The target is a WXG100 family type VII secretion target from Micromonospora: MKPLDVDPELLRQTGGELDSAAERMDALLQQGSGQLATVGEVWGGDDLGFLIGECFGGAFELAVDCFEANTDALEEYADRLRGMAEAYERVEETNTQSLLDLERALDSGTGRA

The starting design is a 74-residue minibinder: MRRRRRRRPNRAALEIFEKFKEQVEEVFRDLREKLEELAEKTGGVDRLLEEIEEAAAADARIFRILEELLEVIL

Co-folded model of the target and the binder:
């Protein structure tokens, strides 16, 4: 039988790393969006360049929505890891109380069997 | 003999896009390393690692689409 070896502090630490990654992603998205918002002259100054710039800008704005959804998911994953850490701690507290109750019953000497 | 010339995207736009892509990839690479370490020690987070890989793959696909649009600019 495989032992249950869970480290709640490592789970919480990794949740912090996920939150940090989400903050980094948000900053990168805002920086990238801001830089590409100057797109007019970047694609060329003629009519074709302007049209291409508008098409890429529109596609990038849609892509930002998808990147933001993945960034929000990272924060949700961080909360999930913290919830796992708390759940494992609760199980240990419950197991400890059940063992104390069993010891108390055994110490009382009330043998029913 | 003349070679056909293709319209090139503006170099500044390519640099902005490539830098953004590299930084996003670095975030997922670093995160993957940390989650792999967690999975080795706990064994209880393999599904989360798969979800992170799916997110990275979705971002990579979006980057591919944007790269193809840039390449189509002749």
């Amino acid at each position: 039988m495989k032992p249950l070896d869970v480290d709640p502090e490592l789970l919480r630490q990794t949740g912090g790393e996920l939150d940090s990654a989400a903050e980094r992603m948000d900053a990168l998205l805002q920086q990238g969006s801001g830089q590409l918002a100057t797109v007019g002259e970047v694609w060329g100054g003629d009519d074709l360049g302007f049209l291409i710039g508008e098409c890429f800008g529109g596609a990038f704005e849609l892509a930002v929505d998808c990147f933001e959804a993945n960034t929000d998911a990272l924060e949700e994953y961080a909360d999930r890891l913290r919830g796992m850490a708390e759940a494992y701690e609760r199980v240990e507290e419950t197991n400890t109380q059940s063992l104390l109750d069993l010891e108390r019953a055994l110490d009382s000497g009330t043998g029913r069997a | 003999m003349r070679r056909r010339r293709r319209r090139r995207p503006n170099r500044a736009a390519l640099e902005i896009f490539e830098k953004f892509k590299e930084q996003v990839e670095e975030v997922f690479r670093d995160l993957r390393e940390k989650l792999e370490e967690l999975a080795e020690k706990t064994g209880g987070v393999d599904r989360l690692l798969e979800e992170i890989e799916e997110a990275a793959a979705a971002d990579a696909r979006i980057f591919r689409i944007l790269e193809e649009l840039l390449e189509v600019i002749l």

The site is a long, mostly hydrophobic face of the target's helices. Target L11, Y77 and L81 lie toward one end, M25 and F67 in the middle, and F56 and a loop bearing V42 and W43 at the other end. The binder lays two helices along it.

All structures and binding outcomes here are computed predictions, not assay results. Each round mutates the reference, the best binder so far, and only a predicted improvement replaces it.

## Round 1: positions 24 and 48

Suppose V24Q+L48V is introduced. What happens to binding? It is predicted to weaken.

In helix 1, Q24 still meets target M25, but brings a polar amide to a greasy surface. In helix 2, the shorter V48 keeps target Y77 and loses L81. Binder R7 also loses its hydrogen bond and salt bridge to the target. Any of these changes could contribute.

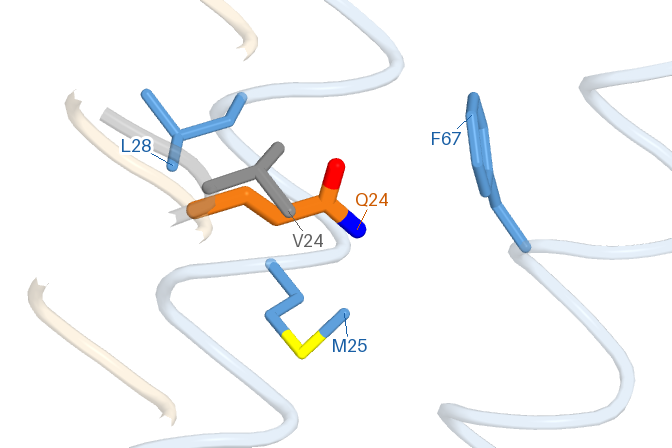
V24Q near target M25, L28 and F67, with the old side chain gray, the new one orange and target residues blue. Dashes in these pictures mark polar contacts in a single prediction; the description keeps to bonds found in a majority of the models.

## Round 2: positions 16, 70 and 73

What does I16K+L70Q+I73K do to the interaction? It is predicted to loosen it greatly.

In the reference, I16 lies against target Q35 and L36, while binder L70 and I73 share target W43. The variant cannot be placed reliably, so its contacts are unknown. Charged and polar groups probably cover these hydrophobic patches poorly.

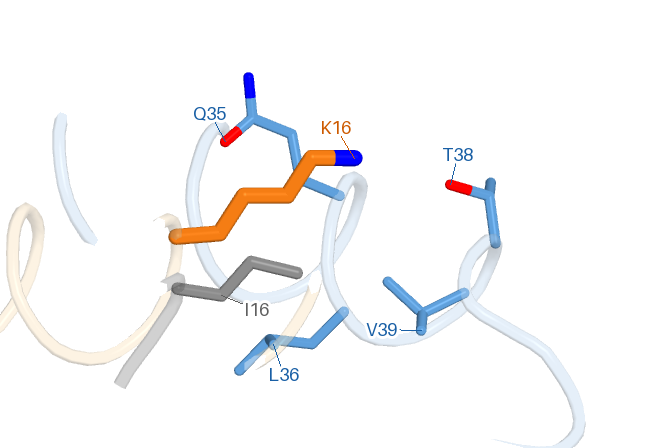
I16K beside target Q35, L36, T38 and V39.

## Round 3: positions 51 and 62

What is the predicted effect of E51Q+I62V? Negative.

E51 has a salt bridge to target R80, which neutral glutamine cannot form. I62 rests on target A63, C66 and F67, where valine offers less surface. Either loss is a plausible cause, but there is no dependable pose to inspect.

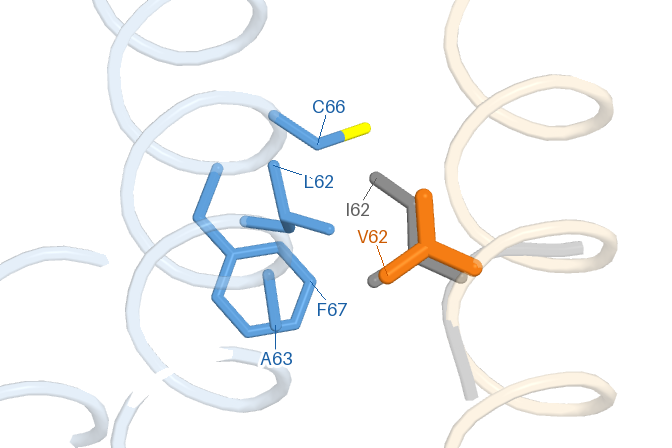
I62V beside target L62, A63, C66 and F67.

## Round 4: positions 10 and 27

What happens to binding in the N10S+V27T variant? It is expected to go down.

N10 touches target V42, and V27 sits among target A21, R24 and M25. Serine shortens the first side chain, and threonine swaps a methyl of the second for a hydroxyl that may be costly to bury. The new arrangement is too uncertain to confirm this.

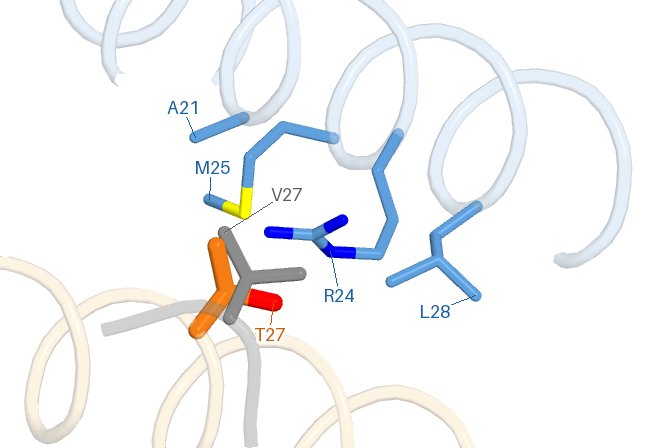
V27T among target A21, R24, M25 and L28.

## Round 5: positions 10 and 62

Suppose the binder receives N10I+I62Y. How does binding respond? It is predicted to improve, and this becomes the reference.

Y62 keeps target A63 and C66 and trades F67 for target L62, while I10 only grazes target V42. Binder R6, F17 and F28 gain contacts as R7 loses its own. The broad ring may suit this patch, though its effect is not isolated.

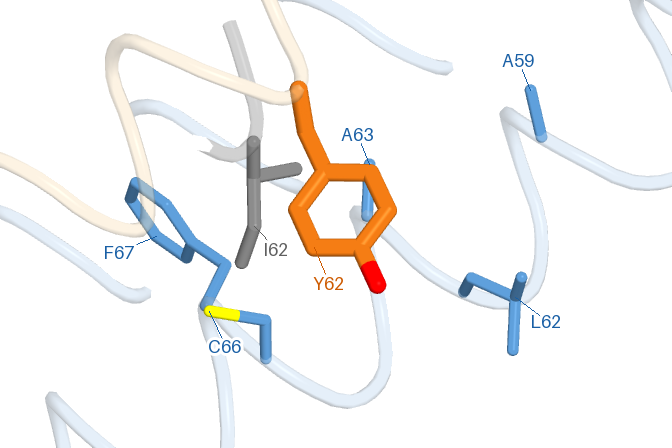
I62Y with target A59, L62, A63, C66 and F67.

## Round 6: positions 20 and 41

Can you say what F20M+K41G does to the interaction? It tightens the modelled interaction greatly, and both mutations are kept.

M20 retains target L29 and F67 but gives up L28. Position 41, at the end of helix 1, only brushes the target's N-terminal stretch before and after. Flexible methionine may fit more easily, or glycine may help the chain turn, but the contacts do not explain so large a gain.

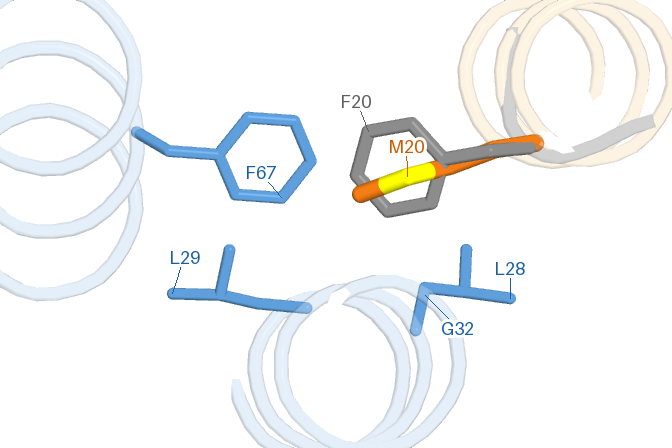
F20M near target L28, L29, G32 and F67.

## Round 7: positions 17, 66 and 70

What is the effect of F17L+L66R+L70Q on predicted binding? Strongly negative.

All three original side chains touch target F56, and between them they also cover target L36, W43, A59 and F60. No trustworthy pose emerges for the variant. A smaller side chain, a charge and an amide probably disrupt this hydrophobic cluster.

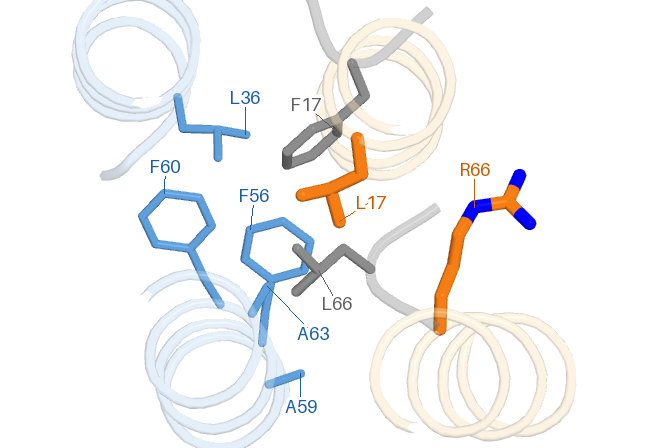
L66R and F17L with target L36, F56, A59, F60 and A63.

## Round 8: positions 42 and 62

Where does binding go with T42S+Y62F? It is predicted to fall sharply.

In the binder's loop, S42 loses threonine's faint contacts with target V6, M84 and Y88. F62 lacks the hydroxyl but keeps tyrosine's partners, while binder M20 moves from target L29 and F67 to G32. The small changes at the mutated sites do not readily explain the drop.

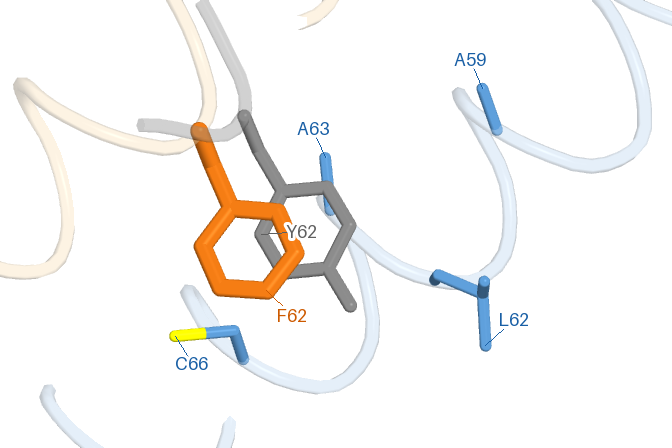
Y62F against target A59, L62, A63 and C66.

## Round 9: positions 59 and 62

Suppose D59N+Y62I is introduced. What becomes of binding? It is expected to weaken.

D59 hydrogen-bonds to target N70 and leans on F67, whereas N59 touches only target C66. I62 has the same partners as tyrosine but less surface to offer them. The missing bond, the missing ring or both may be responsible.

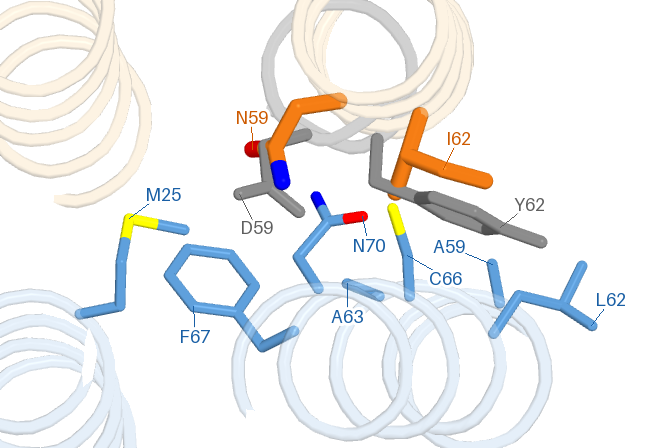
Y62I and D59N with target M25, A59, L62, A63, C66, F67 and N70.

## Round 10: positions 10, 24 and 31

What does I10W+V24M+L31Y do to the interaction? It loosens the computed interaction greatly.

W10 leaves target V42 for W43 and I52, and M24 keeps target M25 and F67. Y31 loses target L74 but hydrogen-bonds to the backbone of E17. Enlarging three side chains on one helix may spoil the fit by more than a new bond repays.

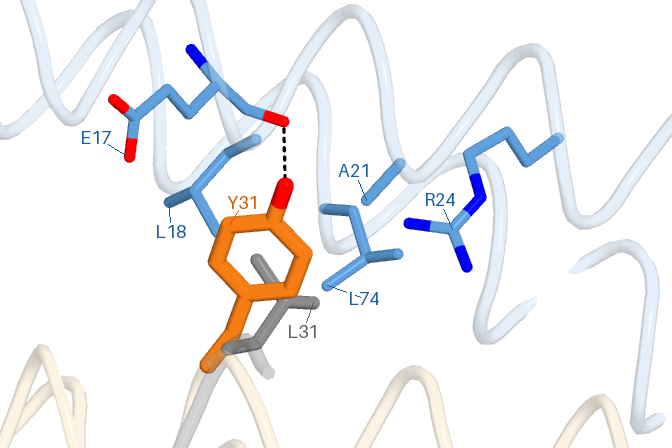
L31Y among target E17, L18, A21, R24 and L74.

## Round 11: positions 9, 13 and 55

What is the predicted effect of P9K+A13K+A55D? Positive, so all three join the reference.

P9 and A13 hardly reach the target. Both lysines lie along target V39 and V42, and K13 hydrogen-bonds to the backbone of target L36 and G40. Lysine may suit this spot because its stem is greasy and its tip donates hydrogen bonds. D55 keeps the backbone bond to target N70 and takes over from binder E51 in hydrogen-bonding to target Y77.

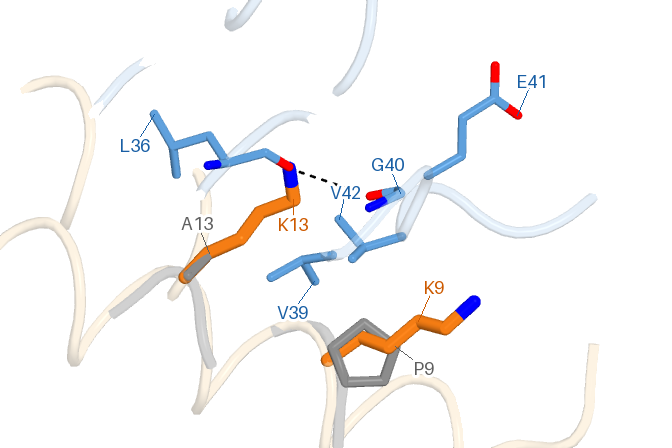
A13K and P9K beside target L36, V39, G40, E41 and V42.

## Round 12: positions 34 and 69

What happens to binding in the K34Y+L69Q variant? It is predicted to go down.

Y34 stays against target E17 and adds a hydrogen bond, though it lacks lysine's complementary charge. L69 covers target I52, C55 and F56, but Q69 keeps only F56. Binder V72 and I73 also lose contacts, suggesting a poorer fit at the end of helix 2.

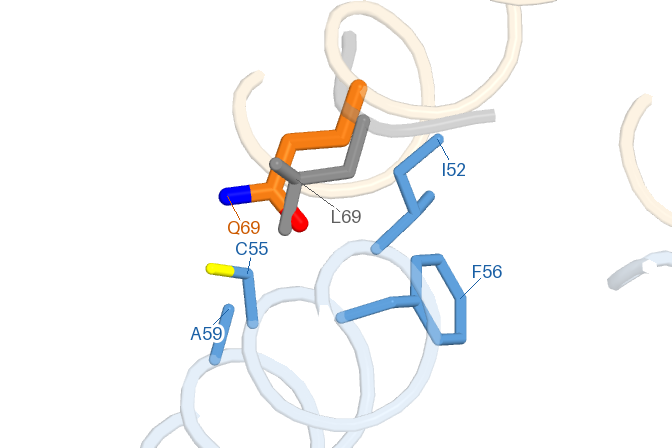
L69Q near target I52, C55, F56 and A59.

## Round 13: positions 23 and 59

Suppose the binder carries Q23Y+D59F. How does binding fare? It is predicted to weaken greatly.

Y23 still meets target L28. F59 spreads over target A63, C66 and F67 but cannot keep the hydrogen bond to N70. The binder shifts, and its K9 and A12 lose target V39, perhaps because the ring needs more room than aspartate.

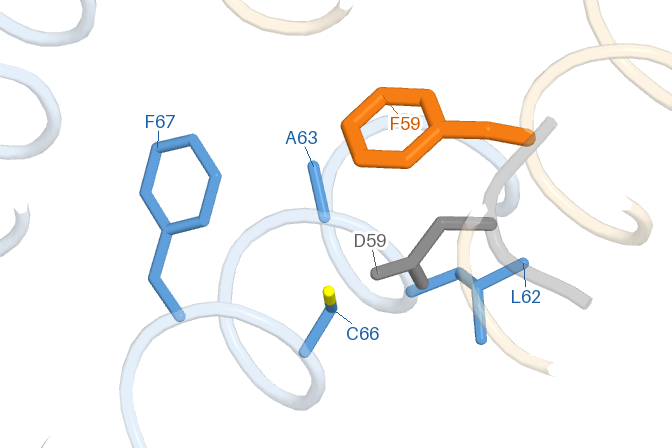
D59F with target L62, A63, C66 and F67, the old binder laid onto the new pose.

## Round 14: positions 13 and 69

Can you say what K13M+L69I does to the interaction? Nothing notable: the modelled interaction holds, and the reference stays.

M13 gives up lysine's hydrogen bonds but additionally reaches target W43 and F56. I69 keeps target C55 and F56 and loses I52. The added hydrophobic contact may offset the losses.

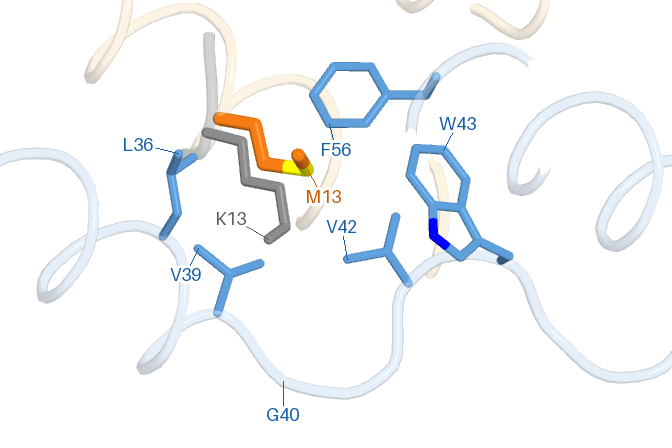
K13M among target L36, V39, G40, V42, W43 and F56.

## Round 15: positions 6, 51 and 66

What is the effect of R6S+E51H+L66V on computed binding? Strongly negative.

S6 only skims target V42, where arginine rests. H51 keeps target Y77 but loses the salt bridge to R80, and V66 keeps target F56 and A59 but falls short of F60. These separate losses may add up.

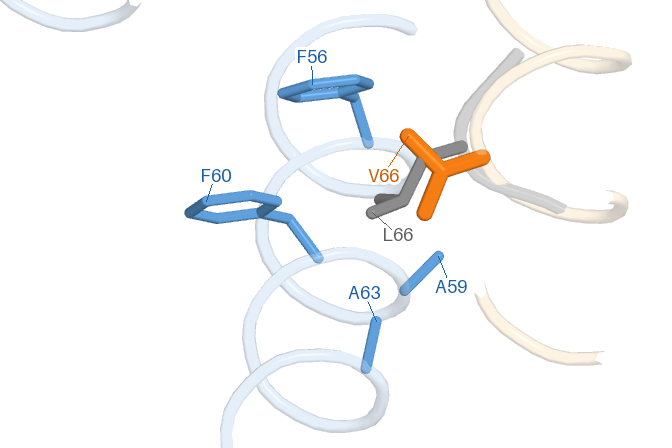
L66V beside target F56, A59, F60 and A63.

## Round 16: positions 34 and 69

Where does binding go with K34L+L69I? It is expected to stay put, so the reference is unchanged.

L34 keeps target E17 and adds T14, while I69 retains target F56 but loses I52 and C55. The mutations may cancel out, or each may be tolerated.

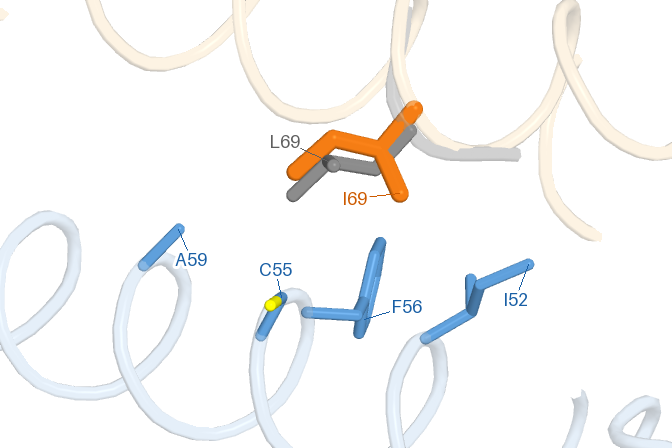
L69I near target I52, C55, F56 and A59.

## What this target wants

The best design carries P9K+N10I+A13K+F20M+K41G+A55D+I62Y and is predicted to bind far better than the start, with a confidently modelled interface: MRRRRRRRKIRAKLEIFEKMKEQVEEVFRDLREKLEELAEGTGGVDRLLEEIEEDAAADARYFRILEELLEVIL

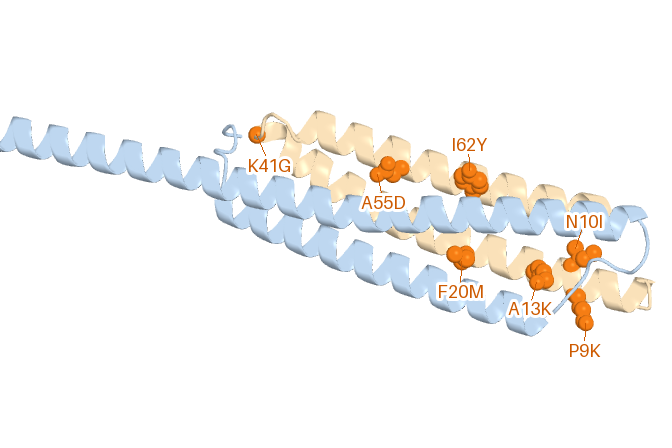
The final complex, with the target pale blue, the binder pale orange and side chains that differ from the start as orange spheres.

Every round combines mutations, so lessons about single positions are inferences. The predictions favor a continuous hydrophobic face: binder I16, F17, M20, V24, V27, L31 and L38 on helix 1, L48 by target Y77 and L81, and binder L66, L69, L70 and I73 around target W43 and F56. Isoleucine appears acceptable at 69 and leucine at 34. Tyrosine is the favored choice at 62, and M20 with G41 gives the largest predicted gain.

They also favor acidic side chains facing the target's polar groups: binder E51 at target R80, D55 at target Y77 and D59 at target N70. Near the target's loop, long side chains do well, with lysine at binder position 9 and lysine or methionine at 13.

The predictions argue against putting polar groups into the hydrophobic face, shortening binder L48 or L66, enlarging several helix 1 side chains at once, or giving up the acids at 51 and 59.